# Substitutions in a Nanobody Against a NUDIX Hydrolase

The target is a NUDIX hydrolase from Saprospirales, and the binder is a nanobody; residues are numbered sequentially along each chain.

Target sequence: MVILRHQQHFLLLKRIKPPYVGSYLPVGGKLEPFEDPRTAAIRELKEETGLEITALKYGGSLMESSPIDYNWQCNIYIADIDFIVPPPCPEGDLEWIAFADVPNVPTPPTDFTVYQYLMEEKPFAFNAVYDAEMNLVFMDEELTGIRILG

Starting nanobody: QVQLQESGGGLVQTGGSLRLSCKASGRSPSSYDMAWSRQAPGKQREFVASINHDGRYTYYSGSVKGRFTVSRDNAKETVYLQMNDLKPEDSAVYYCAAWPLLSFSPYDDDLTYWGRGTQVTVSS

Predicted starting complex, target first:
Amino acid sequence: MVILRHQQHFLLLKRIKPPYVGSYLPVGGKLEPFEDPRTAAIRELKEETGLEITALKYGGSLMESSPIDYNWQCNIYIADIDFIVPPPCPEGDLEWIAFADVPNVPTPPTDFTVYQYLMEEKPFAFNAVYDAEMNLVFMDEELTGIRILG
Amino acid sequence: QVQLQESGGGLVQTGGSLRLSCKASGRSPSSYDMAWSRQAPGKQREFVASINHDGRYTYYSGSVKGRFTVSRDNAKETVYLQMNDLKPEDSAVYYCAAWPLLSFSPYDDDLTYWGRGTQVTVSS
């Protein structure tokens, strides 16, 4: 995933299509076979937005699991960009969200913590565990051993 | 596992109305975002409308905006598509789909559940 930043704002995707209809997410996608996560992030950013940005900083990782046969690992990159008028995106509407407004927009439950760590420029490796109903049971920050949620 | 069953399709004249239902069984649909898609013969499946898990956010494709309304009744585990001012180009098999909440990854298609579809035919 790639989070686009300009000063005190993120450029986030308000999803029109499932999943997370109406929620604000980063741009991203699955790795292709034999593709490294940085290459995938650059490719997905171009595919979803048309932006050709290669100067990515690594922000951290989010690991997720659930008893419903769900295991996921996400590599999260940051790109500092100049302000742009948000380009069209097939998956929804790209919008500039000020850091102060991030708590006021709908996000997936773990994304808010990711945005907070990125705003504070703190490294992270989150381990998020869900139950069979996909309710968050807990989330640990593995680099520090701190329980963040749960 | 969630299972989805569409109903309410049929034959209707141009300008008419239909209401589709999508009944969920298994896990509660209040845990899922839902969407309607449609597929006409020889065409690719296209997005019609979406609704989030509690019904606060709805979205429509440009071709149906202002004519179709998606809604949900989570107590009945049902999502509806009210289709008004129907046109011949609305003729298709209509599918409902469910997607689990709370995953950071919108890119895991293995978590999407699809119904069997219901035929809508709009005569001129």

Every structure and every binding outcome below is computed, not measured, and would need experiments to confirm it.

## 1. S50R/L101A/S103D/S105T

Summed up in a word, S50R/L101A/S103D/S105T was predicted to be worse than the starting design, which remained the best design so far. S50, in CDR2, had hydrogen-bonded through its side chain to the backbone of target I16 and packed against target P18 and V21. The other three positions lie in CDR3: L101 grazed target Y20 and M134, S103 made a backbone hydrogen bond to Y20, and S105 packed on W72. The variant could not be placed reliably, so its new contacts are unknown. One plausible factor is size, since arginine is far bulkier than the serine it replaced at position 50, but the four substitutions were never separated.

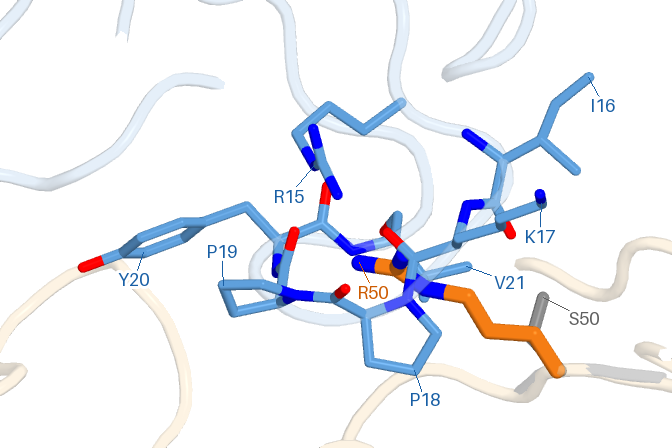
S50R laid onto the earlier design's pose, with the old side chain in gray, the new one in orange and target residues including I16, P18 and V21 in blue. Only one of the repeated predictions is pictured each time, with dashes for its possible hydrogen bonds; the text counts only contacts that most of the models share.

## 2. D33V/Y59M/S105M/Y107D

On the matter of D33V/Y59M/S105M/Y107D, predicted binding suffered, and the starting design was kept. D33, in CDR1, had packed on target P18 and V21 while its side chain hydrogen-bonded to the backbone of Y20 and V21. Y59 in CDR2 had packed on I16, V21 and G22. In CDR3, S105 had rested on W72, and Y107 had packed on G28 and G29 with a side-chain hydrogen bond to the backbone of G28. The model gave no dependable placement for the replacements. Valine cannot form the side-chain hydrogen bonds that aspartate made, which may have contributed, although the result belongs to all four changes together.

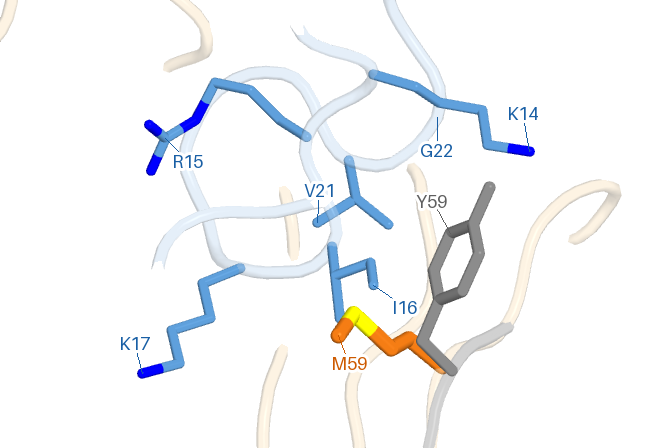
Y59M laid onto the earlier design's pose, near target I16, V21 and G22.

## 3. P100L

The affinity of the P100L variant, set against the best design so far, was predicted to come out ahead, and the substitution was carried forward. Position 100 is in CDR3. Proline there had only skimmed target P19, and leucine did no more. The visible change was next door, where binder L101 now packed on P19. Because this was a single substitution, the predicted gain can be assigned to it. The contacts offer only a modest explanation: exchanging proline for leucine may have let the neighboring residue settle better against the target.

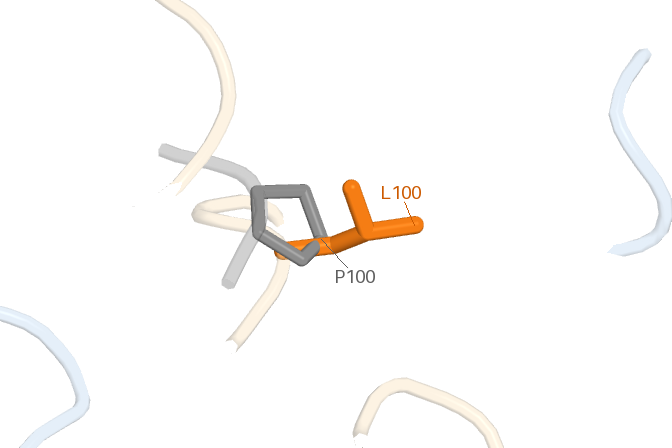
P100L in CDR3, with no target residue close enough to be drawn.

## 4. D33E/Y59F/L102A/F104M

D33E/Y59F/L102A/F104M appeared, in the computed ranking, to impair binding to the target severely, so the P100L design stayed in place. D33 and Y59 had the contacts described above. In CDR3, L102 had packed on target Y70 and M134 and made a backbone hydrogen bond to Y70, while F104 had packed on M1, P26, L62, I76 and D111. No trustworthy pose emerged for the variant. Alanine is much smaller than leucine and offers less surface to Y70 and M134, a likely cost, but the share owed to each substitution cannot be told.

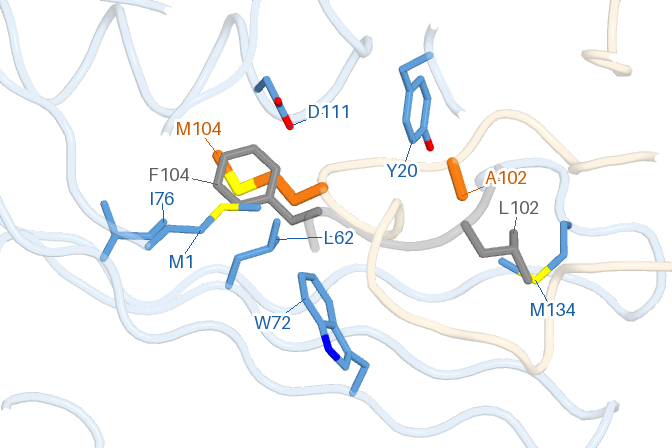
F104M and L102A in CDR3, with target residues including M1, L62, Y70's neighbor W72, D111 and M134.

## 5. I51V/Y57W

In this binder, I51V/Y57W was predicted to reduce binding by a large margin, and it was not carried forward. Both residues are in CDR2. I51 had only brushed target V21, whereas Y57 had packed on V21, G22 and P106. The variant's own contacts could not be read with any confidence. Tryptophan is larger than tyrosine and lacks its hydroxyl group, so it may have fitted this spot poorly; the small trim from isoleucine to valine was not tested alone.

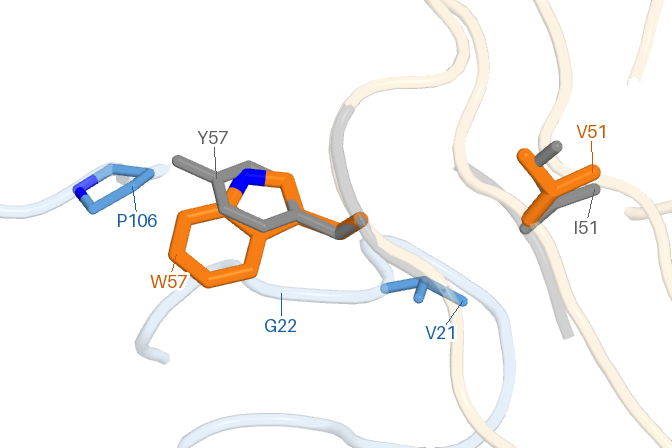
Y57W and I51V laid onto the earlier design's pose, beside target V21, G22 and P106.

## 6. D33N/Y57H/S103R/D108F

If D33N/Y57H/S103R/D108F had to be summed up in a word, it would be worse, and by a wide predicted margin. The P100L design remained the reference. D33 and Y57 again had their established contacts with the target's P18 to G22 stretch, and Y57 also reached P106. S103 had lightly touched target Y20, E64, Y70 and W72, while D108, also in CDR3, had formed a salt bridge with K30 and packed on W72. Where the new side chains would sit was unclear. Arginine is much larger than serine, so crowding at position 103 is one possible reason among several.

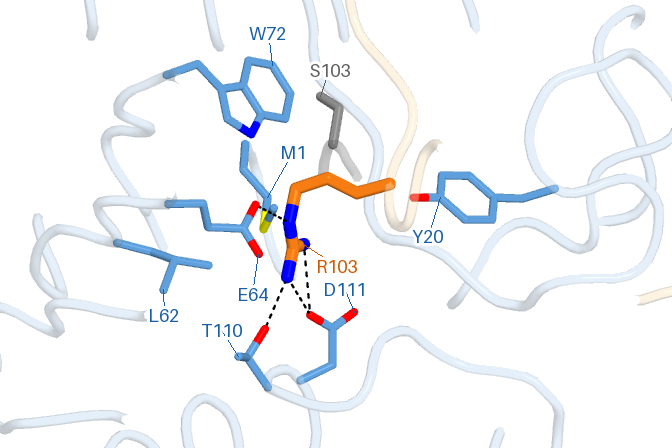
S103R in CDR3, with target residues including Y20, E64, W72 and D111.

## 7. W99Y/S103P/P106A/Y107W

On the matter of W99Y/S103P/P106A/Y107W, binding was predicted to improve, and all four CDR3 substitutions were carried forward. Y99 kept the packing on target P18 and P19 that W99 had made. P103 now packed on Y130 and M134, where serine had made only light contacts. A106 moved from R15 and P19 to W72. Y107 had hydrogen-bonded to E48 and packed on E91; W107 instead packed on P19. Some contacts disappeared, including those of L101 with P19, F104 with P26 and S105 with W72. The broad, largely nonpolar ring of tryptophan may suit P19, but the gain belongs to the group.

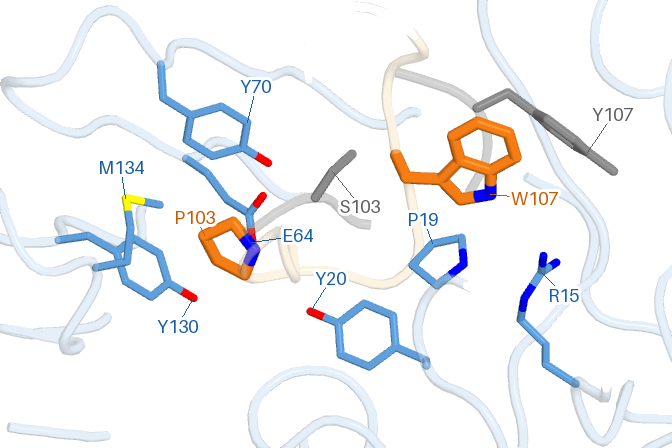
S103P and Y107W, with the old binder laid onto the new pose, near target P19, Y130 and M134.

## 8. I51Y/S105R

The affinity of the I51Y/S105R variant, set against the best design so far, was predicted to come out far behind, so the previous design was retained. I51 in CDR2 had still only grazed target V21, and S105 in CDR3 had packed on L25. The model did not settle on a credible arrangement for either replacement. Arginine would bring a positive charge to a place where serine had rested against a nonpolar leucine, which may be unfavorable. Tyrosine at 51 is also much bulkier than isoleucine, and the two effects were not separated.

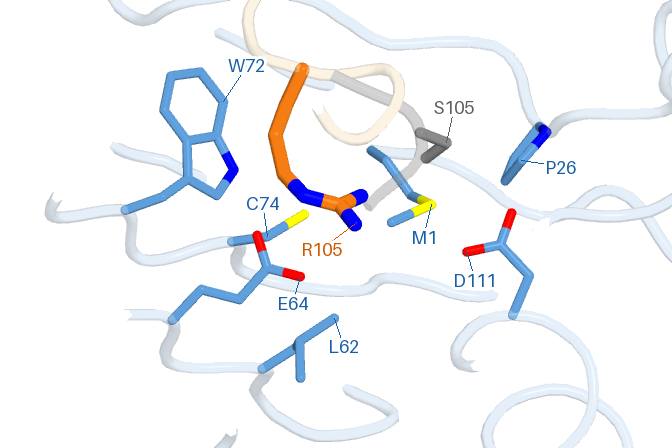
S105R laid onto the earlier design's pose, with target residues including M1, P26, L62 and W72.

## 9. F104G

F104G appeared to have no effect on predicted binding to the target, and the best design so far was left unchanged. F104, in CDR3, had packed on a broad set of target residues: M1, L62, E64, C74, I76, T110 and D111. Glycine gave up that side-chain packing, but its backbone hydrogen-bonded to E64 and T110. These new bonds may have compensated for the lost aromatic surface. As a lone substitution, it suggests that the large ring was dispensable in this setting.

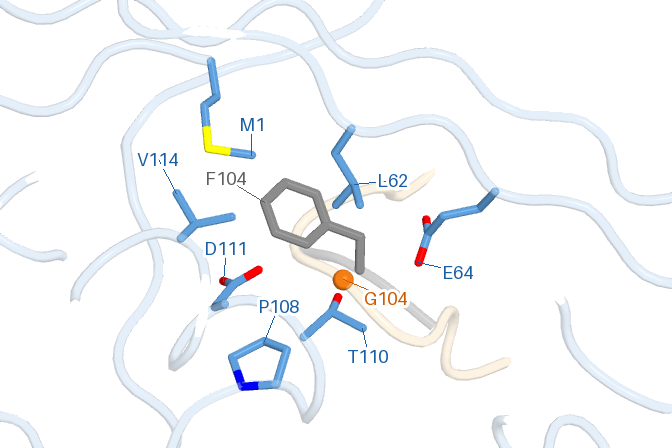
F104G in CDR3, with target residues including M1, L62, E64, T110 and D111.

## 10. D33Y/Y99P/L102G/F104Y

In this binder, D33Y/Y99P/L102G/F104Y was predicted to reduce binding greatly, and none of it was kept. D33 had its contacts with target P18, Y20 and V21; Y99 had packed on P18 and P19; L102 had packed on Y70 and made a backbone hydrogen bond to Y20; and F104 had its wide packing surface. The replacements had no well-defined position. Proline lacks the aromatic ring that had rested on P18 and P19, a probable loss, though three other changes came with it.

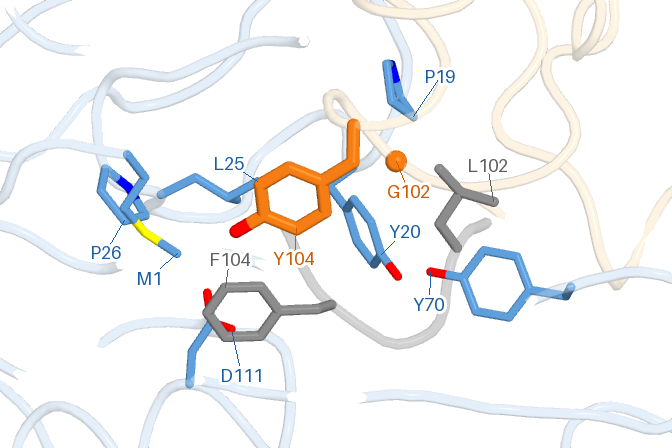
F104Y and L102G laid onto the earlier design's pose, with target residues including M1, Y20, Y70 and D111.

## 11. P103S/F104H

In a word, P103S/F104H was predicted to be better, and this CDR3 pair was carried forward, returning position 103 to its original serine. P103 had packed on target Y130 and M134; S103 hydrogen-bonded to T110 instead. F104 exchanged its wide set of contacts for histidine packing on W72. Nearby, L100 gained packing on M134, L102 on Y130 and W107 on M1. Histidine keeps an aromatic ring in a smaller, more polar side chain, which may suit W72, but the two substitutions were judged only as a pair.

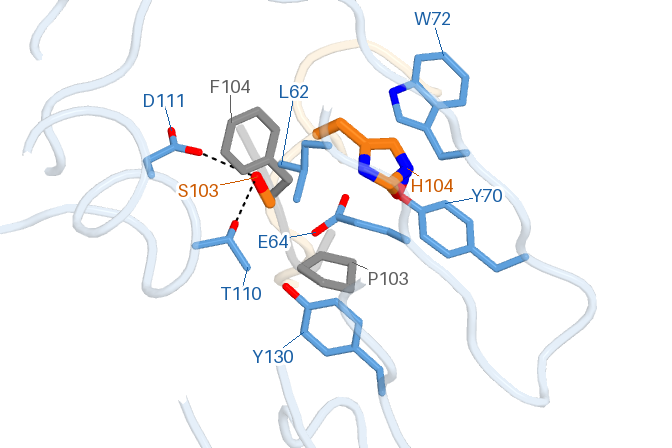
F104H and P103S, with target residues including W72, T110 and Y130.

## 12. D33I/S50F/Y99V/S105I

On the matter of D33I/S50F/Y99V/S105I, predicted binding suffered badly, and the preceding design stayed the best. D33 and S50 had both hydrogen-bonded through their side chains to target backbone, D33 to Y20 and V21 and S50 to I16. Y99 had packed on P18 and P19, while S105 only touched P19 and Y20. The substituted chains could not be located with assurance. Isoleucine and phenylalanine have no side-chain group for such hydrogen bonds, which fits the prediction, yet four changes at once leave the cause open.

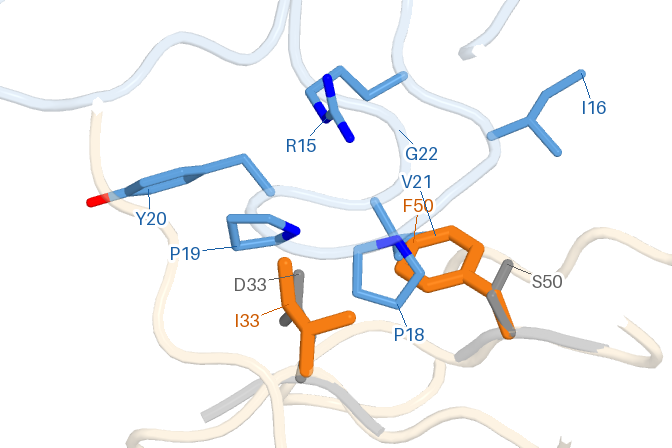
S50F and D33I laid onto the earlier design's pose, with target residues including I16, P18, Y20 and V21.

## 13. Y99W/H104G

The affinity of the Y99W/H104G variant, set against the best design so far, was predicted to come out far ahead, and both CDR3 substitutions were carried forward. W99 packed on target P18 and P19 just as Y99 had. H104 had packed on W72; G104 made a backbone hydrogen bond to Y70. Elsewhere, S28 gained a backbone hydrogen bond to E133, S31 packed on E133 and S103 packed on W72. W107 lost its packing on M1 and its hydrogen bond to the G28 backbone, and D108 lost its salt bridge with K30. This mixture of gains and losses does not fully explain so large a predicted improvement.

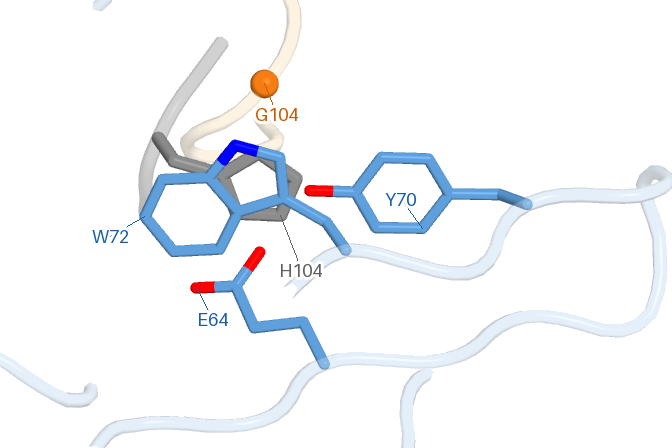
H104G in CDR3, near target E64, Y70 and W72.

## 14. S31A/D33E/Y57K/W99Y

S31A/D33E/Y57K/W99Y appeared to impair predicted binding to the target strongly, and the best design so far was unchanged. A31 still packed on target E133 and M134, and Y99 still packed on P18 and P19. E33 kept a side-chain hydrogen bond to the backbone of Y20 but lost the one to V21, packing on P19 instead. K57 had no steady contact, where Y57 had packed on V21, G22 and P106. The whole pose shifted, and S28 lost its hydrogen bond to E133. Replacing an aromatic ring with a charged chain beside V21 and P106 may have been costly, though the effect was not isolated.

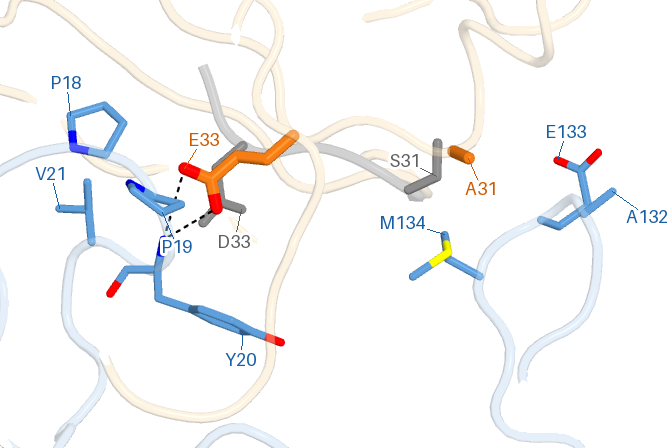
D33E and S31A in CDR1, with target residues including P19, Y20, V21, E133 and M134.

## 15. N52D

In this binder, N52D was not predicted to alter binding, and the best design so far stood. N52, in CDR2, had packed on target V21, and D52 did the same. The two side chains are nearly equal in size, which may be why the added negative charge made little difference here.

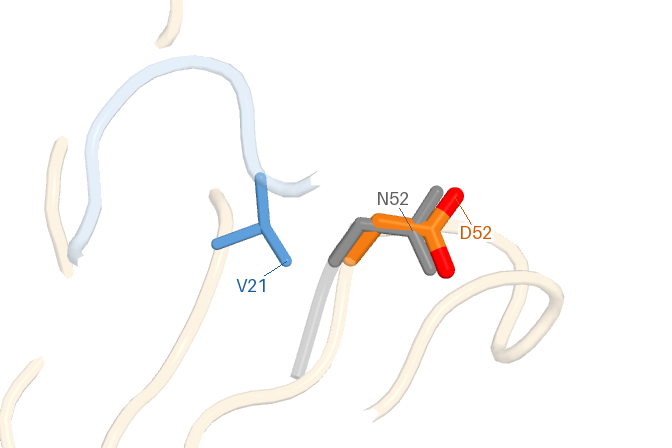
N52D in CDR2, beside target V21.

## The final design

The best design overall was the one reached with Y99W/H104G, predicted to be far better than the start. It differs from the starting nanobody by P100L, F104G, P106A and Y107W.

Final nanobody: QVQLQESGGGLVQTGGSLRLSCKASGRSPSSYDMAWSRQAPGKQREFVASINHDGRYTYYSGSVKGRFTVSRDNAKETVYLQMNDLKPEDSAVYYCAAWLLLSGSAWDDDLTYWGRGTQVTVSS

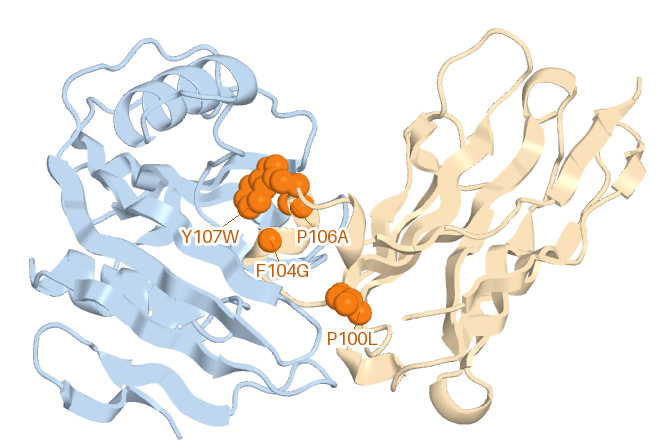
The whole final complex, with the target in pale blue, the binder in pale orange and the side chains that differ from the start as orange spheres.

## What this target wants from a binder

The predictions favor a binder that covers the target's P18 to G22 stretch with CDR1 and CDR2. Position 33 carried aspartate in every leading design, hydrogen-bonding to the backbone of Y20 and V21; valine, glutamate, asparagine, tyrosine and isoleucine appeared only in losing combinations. At 50, a small polar serine reached the I16 backbone, and arginine and phenylalanine fared poorly in company. Tyrosine is the safest choice at 57 and 59, and isoleucine at 51, though no change there was tested alone. Position 52 accepted either asparagine or aspartate.

In CDR3, position 99 favors an aromatic side chain against P18 and P19: tryptophan and tyrosine both appeared in leading designs, while proline and valine did not. Leucine at 100 has the clearest support, having been tested alone. Leucine at 102 met Y70, Y130 and M134, and cutting it to alanine or glycine accompanied large predicted losses. Position 104 needs no large side chain, and glycine served well. Tryptophan at 107, introduced together with alanine at 106, ended against G28, G29 and K30.

The predictions advise against bulky or charged replacements at 103 and 105, where serine is in the final design, although those warnings also come from combined substitutions. The D108 salt bridge with K30 seems not to be essential, since the final design lacks it.